# Substitutions in a minibinder against Immunity protein 51

The target was Immunity protein 51 from Pseudomonadota.

Target sequence: MSLEIESGISMNEISRALSEVGAELCVDSDGVSGNFDISNTYFVFRECDGFDGVVAEGVNVGWVVGARGAFHCPVDSLAESSDDIKRFLNFLSEEESCRFILSFEYESVYAIRDEDGLRFLKEMVG

Starting minibinder sequence: MIREFKGFTIYIEYDEENRVYDIRVVSQETGETVVELSLPDAVADEFWAEDQGIYEVVLYIRKLRR

In silico complex, binder last:
Amino acid sequence: MSLEIESGISMNEISRALSEVGAELCVDSDGVSGNFDISNTYFVFRECDGFDGVVAEGVNVGWVVGARGAFHCPVDSLAESSDDIKRFLNFLSEEESCRFILSFEYESVYAIRDEDGLRFLKEMVG
Amino acid sequence: MIREFKGFTIYIEYDEENRVYDIRVVSQETGETVVELSLPDAVADEFWAEDQGIYEVVLYIRKLRR
């Protein structure tokens, strides 16, 4: 699962939301990585140099991506991974004004946060 | 590591001498390299390099559509 986040957010703000889910973190100035405690989902977030817009398929938004993240979900715990990712997105949405898009391999959008709030469009587990 | 995605082959190799992950994206249709970049191992691992490779494929395809 991949996350594209609007420019203006920092690794500190992302790390706070990750910690609120419950995670072990390694944080530096350009990125954060770690695992959620419950699901053991591995995540990596990095700042973008970007002038690039959102690349996820099926959305047409005008904002510039300032951070990217990726989640590696263990096959044996997909339900727990889904719950941890949803909790993270809810915390991030509540605490920050940034827009973001969660997708699978940039082909299929699972969640969108815009000015109207956070919406979940698809489930990771059926 | 080799990943196939959307008609491209993504090659990811760790260069121990330079401490980077080299990412090369090759068109399966033409055999041409369309993207090359390197990520320092201080800020990337193989998993992140794979996501970057997939991102670059999608970005390349979008540029062709425009």
């Amino acid at each position: 699962m991949s996350l594209e986040i609007e420019s203006g957010i920092s690794m500190n703000e992302i790390s706070r939301a990750l910690s609120e889910v419950g995670a072990e973190l390694c944080v530096d100035s350009d990125g954060v990585s770690g695992n959620f405690d419950i699901s053991n989902t591995y995540f990596v977030f990095r700042e973008c140099d970007g002038f690039d817009g959102v690349v996820a398929e099926g959305v047409n938004v005008g904002w510039v991506v300032g951070a990217r993240g990726a989640f590696h979900c263990p096959v044996d715990s997909l339900a727990e991974s889904s719950d941890d990712i949803k909790r993270f997105l809810n915390f991030l949405s509540e605490e920050e004004s940034c827009r973001f898009i969660l997708s699978f391999e940039y082909e299929s959008v699972y969640a969108i946060r815009d000015e109207d709030g956070l919406r979940f469009l698809k489930e990771m587990v059926g | 590591m080799i990943r196939e995605f959307k008609g491209f082959t993504i090659y990811i190799e760790y260069d121990e001498e330079n401490r980077v992950y080299d990412i090369r994206v090759v068109s399966q249709e033409t055999g041409e390299t369309v993207v090359e970049l390197s990520l320092p191992d201080a800020v990337a691992d193989e998993f992140w390099a794979e996501d970057q490779g997939i991102y670059e494929v999608v970005l390349y395809i979008r540029k062709l559509r425009r």

All structures and outcomes here were predicted by computer, and none was measured in a laboratory.

## Step 1: p.Ile54Leu

The binder substitution p.Ile54Leu scored above the starting design and became the incumbent. Position 54 lay in the binder's helix, where isoleucine rested against target Glu105 and Tyr106, and leucine kept the same partners. Moving the side-chain branch away from the backbone generally suits a helix, which may have helped, but the contacts alone did not explain the gain.

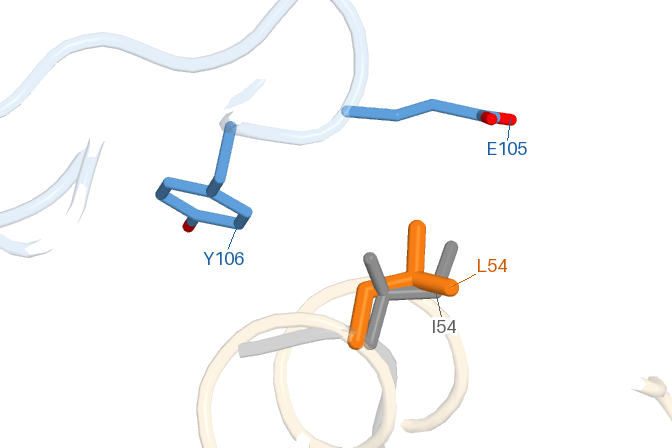
Binder p.Ile54Leu beside target Glu105 and Tyr106, with the old side chain in gray, the new one in orange and target residues in blue. The close-ups each come from a single predicted structure, whose polar contacts are dashed; some don't hold up in repeat predictions, and the text doesn't count them.

## Step 2: p.Asp51Phe/p.Leu54Lys/p.Tyr55Glu

Predicted affinity decreased sharply with p.Asp51Phe/p.Leu54Lys/p.Tyr55Glu, and the incumbent stayed. Binder Asp51 had hydrogen-bonded to target Ser2 and Tyr106 and formed a salt bridge with target Arg68. Binder Tyr55 had lain against target Val55, Arg68 and Tyr106, the last shared with binder Leu54. The variant could not be placed reliably. Swapping polar and hydrophobic character along this helix face probably spoiled the match, though no single substitution could be blamed.

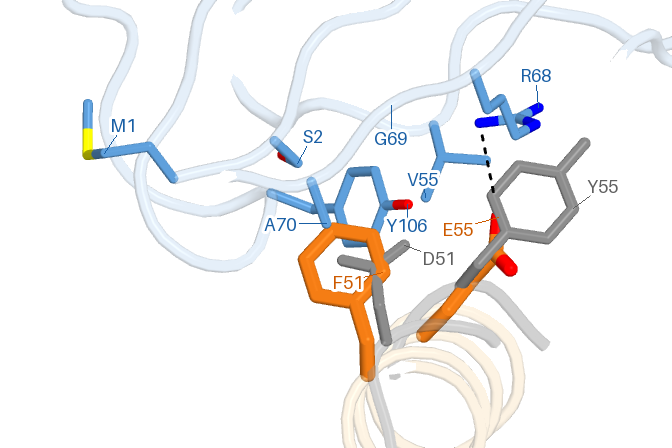
Binder p.Asp51Phe and p.Tyr55Glu near target Ser2, Val55, Arg68 and Tyr106.

## Step 3: p.Leu59Phe/p.Arg62Val

The pair p.Leu59Phe/p.Arg62Val scored far below the incumbent and was dropped. Further along the helix, binder Leu59 had touched target Asp52 and Val55, while binder Arg62 had hydrogen-bonded to the target backbone at Val54, Val55 and Ala56. No dependable binding arrangement emerged. A short, branched valine may have failed to reach this target loop, or the phenylalanine may have crowded it.

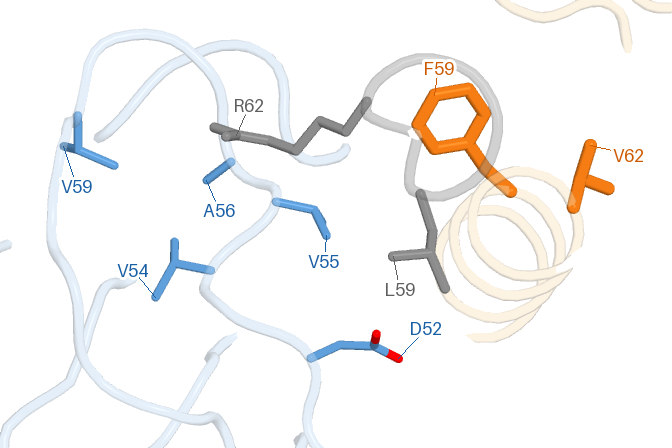
Binder p.Leu59Phe/p.Arg62Val overlaid on the earlier design's pose, near target Asp52, Val54, Val55 and Ala56.

## Step 4: p.Arg62Phe

On its own, p.Arg62Phe was predicted to weaken binding greatly, so it was not kept. The arginine had run alongside target Val55 to reach the backbone of that loop, and with phenylalanine the binder's placement became uncertain. A rigid ring probably fitted poorly where a slender, flexible chain had lain.

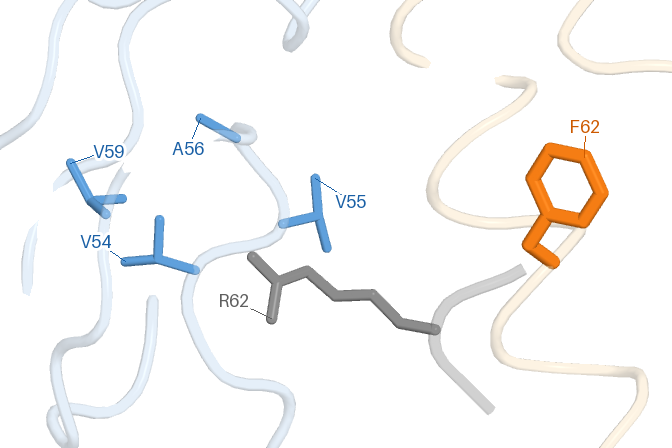
Binder p.Arg62Phe superimposed on the earlier design's pose, with target Val54, Val55, Ala56 and Val59.

## Step 5: p.Phe5Tyr

The predicted effect of p.Phe5Tyr was neutral, and phenylalanine was retained. In the binder's first strand, Phe5 had leaned on target Glu105 and Glu107. Tyrosine still touched Glu107 but traded the packing against Glu105 for a hydrogen bond to its backbone, apparently an even exchange.

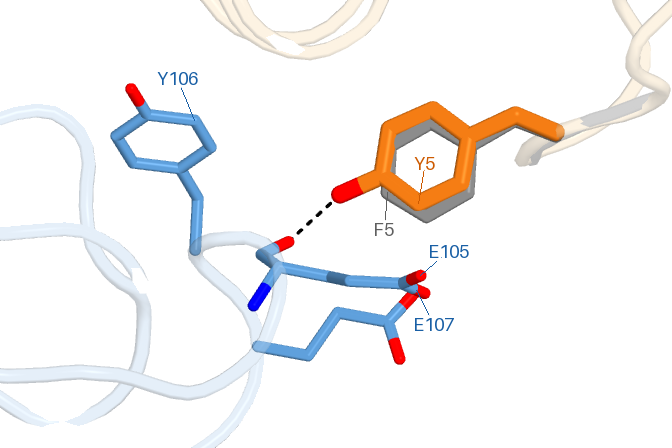
Binder p.Phe5Tyr beside target Glu105, Tyr106 and Glu107.

## Step 6: p.Asp45Glu/p.Leu54His/p.Tyr55Met

The combination p.Asp45Glu/p.Leu54His/p.Tyr55Met was expected to reduce affinity and was set aside. Glu45, in a binder loop, preserved the hydrogen bond to target Tyr42, and binder Met55 kept the tyrosine's partners, but binder His54 lost touch with target Tyr106.

Salt bridges shifted too. Binder Arg3, Lys6 and Asp51 lost theirs with target Glu105, Glu57 and Arg68, respectively, while binder Arg62 gained one with target Glu57. The cost may therefore have been spread across the interface.

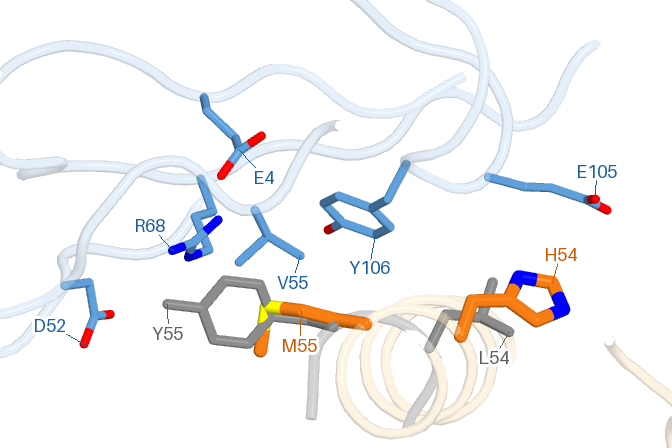
Binder p.Leu54His and p.Tyr55Met near target Val55, Arg68, Glu105 and Tyr106.

## Step 7: p.Phe47Asp/p.Trp48Phe

With p.Phe47Asp/p.Trp48Phe, the predicted effect was negative, and the incumbent stood. These helix positions had covered a broad patch of the target's strands: binder Phe47 met target Tyr42, Val44, Ala70, Phe71 and His72, and binder Trp48 met target Val44, Arg46, Arg68, Gly69 and Ala70. Of those partners, the new aspartate reached only His72, and the smaller ring only Val44 and Arg46. Burying less nonpolar surface was the likely cost.

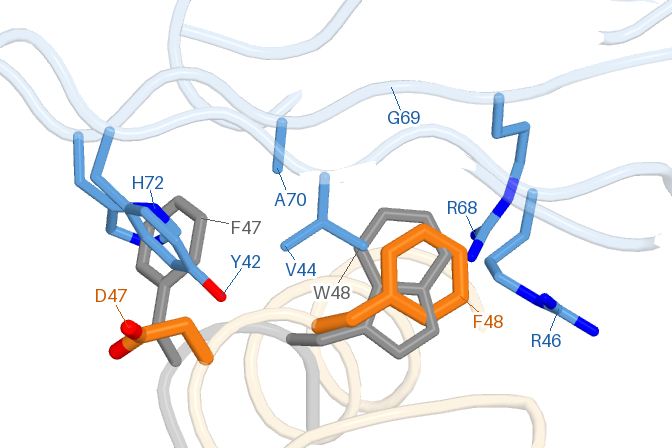
Binder p.Phe47Asp/p.Trp48Phe against target Tyr42, Val44, Arg46, Ala70 and His72.

## Step 8: p.Phe47Gln/p.Tyr55Ala

The variant p.Phe47Gln/p.Tyr55Ala scored below the incumbent and was discarded. Binder Gln47 touched only target His72, and binder Ala55 kept target Tyr106 but no longer reached target Val55 or Arg68. The salt bridge to target Glu57 passed from binder Lys6 to Arg62. Removing the aromatic rings probably left too little surface in contact, although their separate contributions were unresolved.

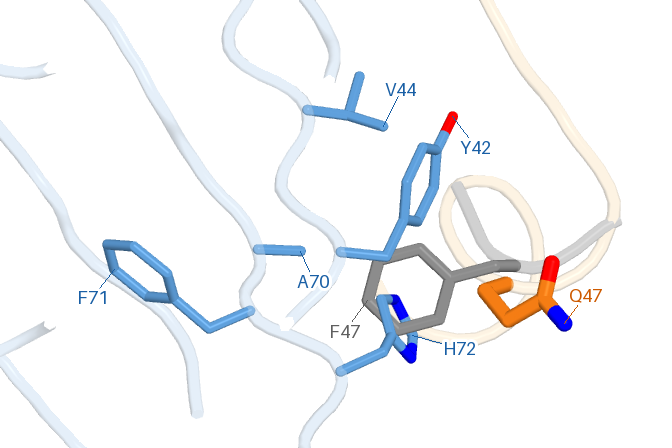
Binder p.Phe47Gln with target Tyr42, Val44, Ala70, Phe71 and His72.

## Step 9: p.Phe47Gly/p.Asp51Tyr/p.Leu54Ala

A large decrease in predicted affinity followed p.Phe47Gly/p.Asp51Tyr/p.Leu54Ala, and none of these was carried forward. The modelled complex was too uncertain to assign new contacts. Glycine removed the ring that had covered the patch around target Ala70, and alanine shortened the chain facing target Glu105 and Tyr106. Lost packing and glycine's tendency to loosen helices were plausible causes, while the tyrosine's part could not be separated.

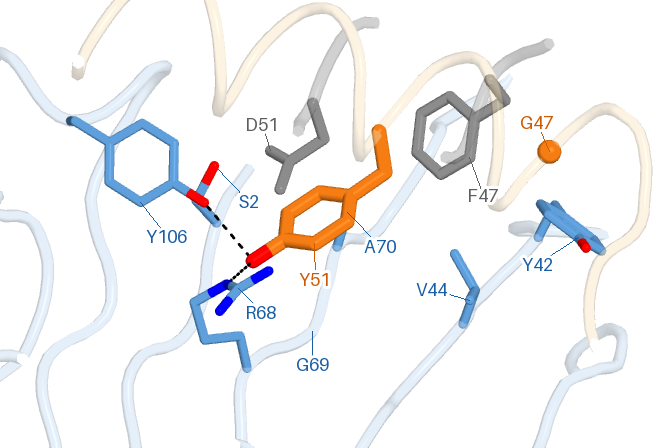
Binder p.Phe47Gly and p.Asp51Tyr near target Ser2, Tyr42, Val44, Ala70 and Tyr106.

## Step 10: p.Phe47Glu/p.Trp48Phe

Together, p.Phe47Glu/p.Trp48Phe were predicted to weaken binding, leaving the incumbent in place. Binder Glu47 contacted only target His72, and binder Phe48 only target Val44 and Arg46, repeating the pattern of step 7. Lengthening the acidic side chain recovered none of the coverage, which suggested that this patch needed broad hydrophobic groups more than reach.

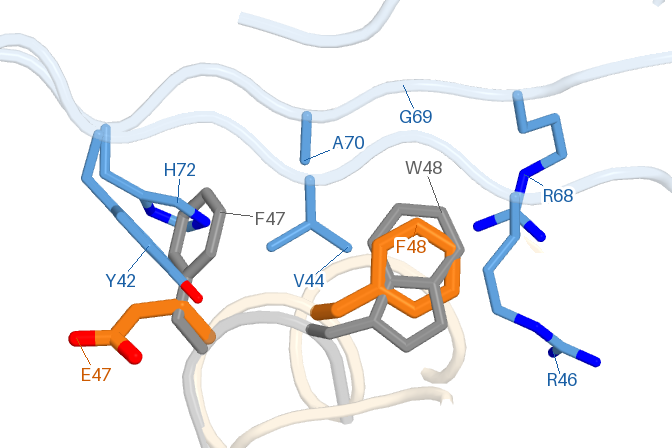
Binder p.Phe47Glu/p.Trp48Phe against target Tyr42, Val44, Arg46, Ala70 and His72.

## Step 11: p.Asp51Phe

The single substitution p.Asp51Phe had a negative predicted effect and was not adopted. Phenylalanine stayed against target Ala70 but gave up the hydrogen bonds to target Ser2 and Tyr106 and the salt bridge with target Arg68. A ring with no polar group presumably left these neighbours unsatisfied.

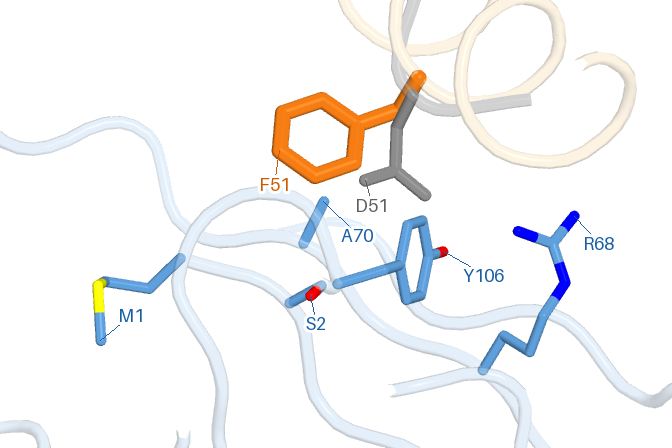
Binder p.Asp51Phe among target Ser2, Arg68, Ala70 and Tyr106.

## Step 12: p.Asp51Tyr

Predicted affinity was essentially unchanged by p.Asp51Tyr, so the incumbent kept its aspartate. Tyrosine also lost the aspartate's polar contacts, but it hydrogen-bonded to the backbone of target Met1 and nestled against target Met1, Ser2 and Ala70. Since it differed from phenylalanine only by a hydroxyl, the comparison suggested that hydrogen bonding mattered more here than negative charge.

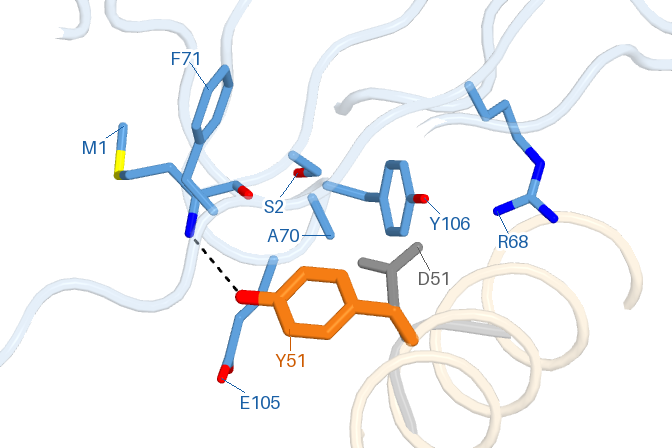
Binder p.Asp51Tyr among target Met1, Ser2, Arg68, Ala70 and Tyr106.

## Step 13: p.Val43Ile/p.Asp51Glu

The pair p.Val43Ile/p.Asp51Glu was expected to enhance affinity, and both joined Leu54 in the new incumbent. In a binder loop, Ile43 kept valine's packing and backbone hydrogen bond with target Arg46. Binder Glu51 preserved the hydrogen bonds to target Ser2 and Tyr106 without the salt bridge to target Arg68.

Elsewhere, binder Leu54 drew away from target Tyr106, and binder Leu59 from target Val55. These contacts did not account for the gain, but they again suggested that the Arg68 salt bridge was dispensable.

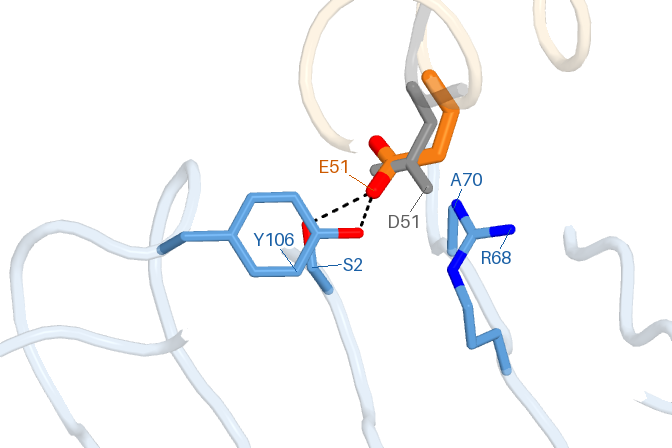
Binder p.Asp51Glu with target Ser2, Arg68, Ala70 and Tyr106.

## Step 14: p.Glu51Gln/p.Leu54Trp

The design carrying p.Glu51Gln/p.Leu54Trp scored far below the incumbent and went no further. Binder Gln51 touched target Ala70 but made no hydrogen bond to target Ser2 or Tyr106. Binder Trp54 still met target Glu105, whereas binder Arg3 and Phe5 both lost hold of it. The bulky indole may have displaced these neighbours, and the amide may have been a poor stand-in for the carboxylate.

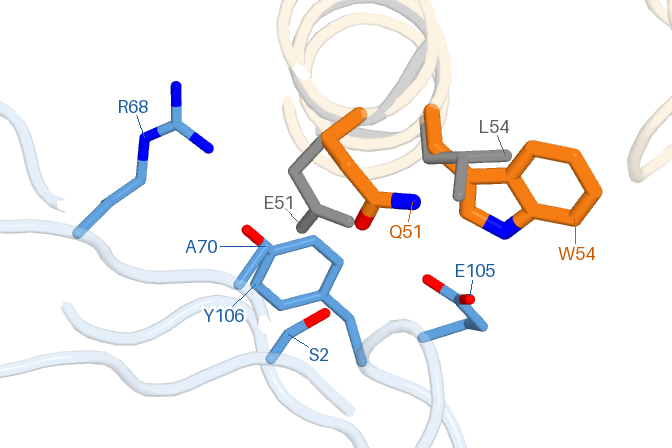
Binder p.Glu51Gln/p.Leu54Trp near target Ser2, Ala70, Glu105 and Tyr106.

## Step 15: p.Arg3Ser/p.Phe5Leu

Predicted affinity decreased with p.Arg3Ser/p.Phe5Leu, so the binder's first strand stayed as it was. Serine lost arginine's salt bridge to target Glu105 and found no lasting partner, while leucine touched only target Glu107. Binder Lys6 also lost its salt bridge with Glu107. This acidic part of the target seemed to favor basic side chains around an aromatic ring.

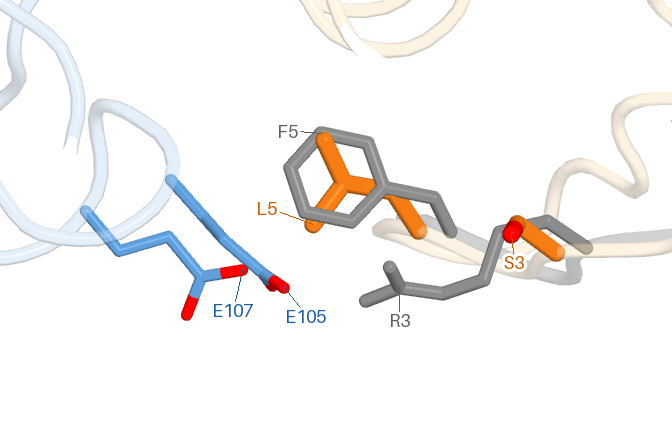
Binder p.Arg3Ser/p.Phe5Leu beside target Glu105 and Glu107.

## Step 16: p.Val25Ile/p.Val58Ala/p.Arg66Gln

The set p.Val25Ile/p.Val58Ala/p.Arg66Gln was predicted to strengthen binding and passed whole into the incumbent. Binder positions 25, in the third strand, and 66, at the chain's end, had no persistent target contact before or after. In the helix, Ala58 touched target Val55 and Tyr106 as valine had.

Nearby, binder Leu54 regained target Tyr106, binder Leu59 regained target Val55, and binder Lys63 formed a salt bridge with target Asp52. A small, helix-favoring alanine may have let the helix settle closer, but no variant tested it alone.

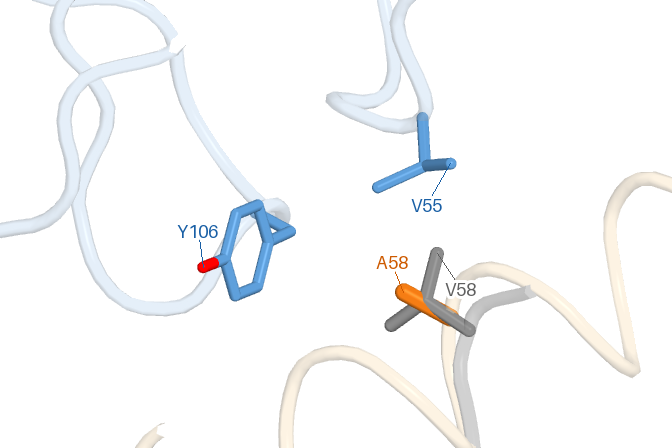
Binder p.Val58Ala beside target Val55 and Tyr106.

## Step 17: p.Arg62Met

The substitution p.Arg62Met scored about level with the incumbent, which kept arginine. Methionine maintained the contact with target Val55 while giving up the hydrogen bond to the backbone of target Ala56. Read alongside steps 3 and 4, this suggested that position 62 depended more on a long, flexible, unbranched chain than on charge or hydrogen bonding.

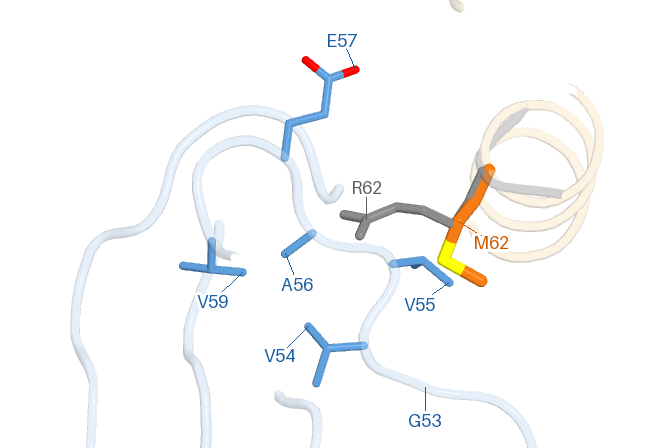
Binder p.Arg62Met alongside target Val54, Val55, Ala56 and Glu57.

## Step 18: p.Asp45Leu

For p.Asp45Leu, the predicted effect was strongly negative, and aspartate remained. Binder Asp45 had rested on target Tyr42 and hydrogen-bonded to it, and the leucine variant yielded no trustworthy placement. Leucine's side chain could not make that bond, which glutamate had preserved in step 6. The loop probably needed a polar group here, for the contact or for its own shape.

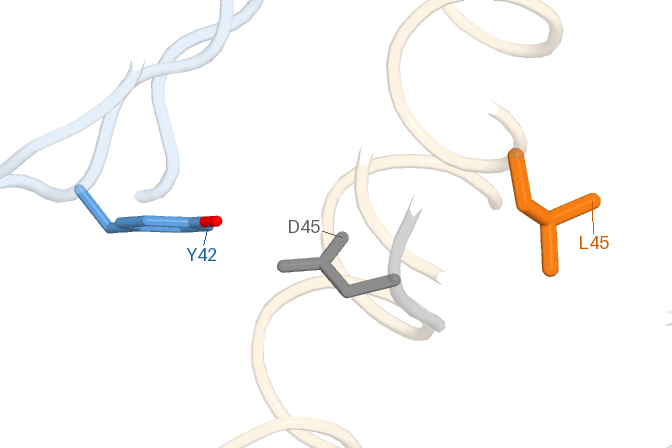
Binder p.Asp45Leu overlaid on the earlier design's pose, next to target Tyr42.

## Step 19: p.Trp48Asp/p.Gln52Gly/p.Leu54Asn

The combination p.Trp48Asp/p.Gln52Gly/p.Leu54Asn was expected to reduce affinity greatly and was rejected. Binder Asp48 gained a salt bridge with target Arg46 but lost tryptophan's reach to target Arg68, Gly69 and Ala70. Binder Gly52 lacked glutamine's hydrogen bond to target Arg68, and binder Asn54 only grazed target Tyr106.

Binder Arg3, Phe5 and Phe47 also lost contacts, although binder Arg65 paired with target Glu57. The new charge pairs apparently could not make up for so much lost packing.

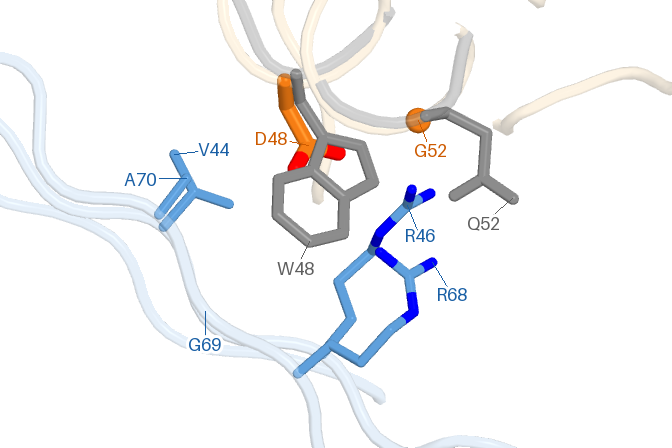
Binder p.Trp48Asp and p.Gln52Gly near target Val44, Arg46, Arg68 and Ala70.

## The final design

The best design was the incumbent from step 16, carrying p.Val25Ile/p.Val43Ile/p.Asp51Glu/p.Ile54Leu/p.Val58Ala/p.Arg66Gln. It scored far above the start, and its interface was predicted with confidence.

Final sequence: MIREFKGFTIYIEYDEENRVYDIRIVSQETGETVVELSLPDAIADEFWAEEQGLYEVALYIRKLRQ

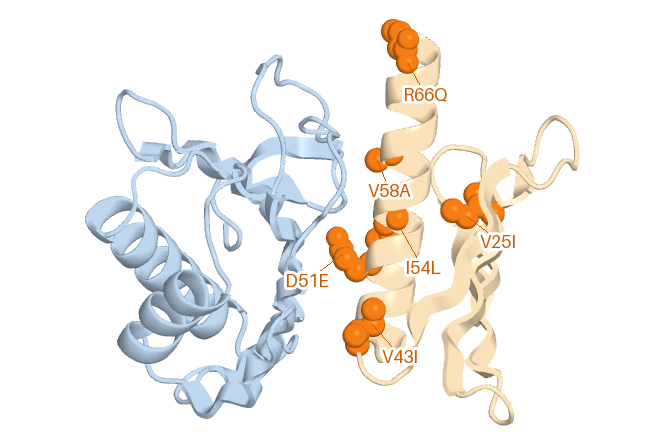
The whole final complex, with the target in pale blue, the binder in pale orange and side chains that differ from the start as orange spheres.

## What this target wants from a binder

The predictions favored an aromatic helix face, with binder Phe47 and Trp48 covering the target strands around Val44 and Ala70, and binder Tyr55 against target Val55, Arg68 and Tyr106. Every variant that shrank these rings scored lower, though each carried several substitutions. Further along that face, the preferred design had leucine at binder position 54, alanine at 58 and leucine at 59, and a long, flexible arginine or methionine suited 62.

Around this core, the predictions favored polar partners. Binder position 51 did best with a side chain that formed hydrogen bonds there, as glutamate did with target Ser2 and Tyr106. Binder Asp45 bonded to target Tyr42, and binder Gln52 to target Arg68. Binder Arg3 and Lys6, flanking an aromatic residue at 5, complemented target Glu105 and Glu107, while binder Lys63 paired with target Asp52.

The clearest things to avoid in the binder were leucine at 45 and phenylalanine at 51 or 62, each of which lowered predicted affinity alone. Combinations that put small or polar residues at 47 or 48, or a polar, tiny or very bulky one at 54, were also disfavored. The predicted gains came from modest substitutions that left the aromatic core intact.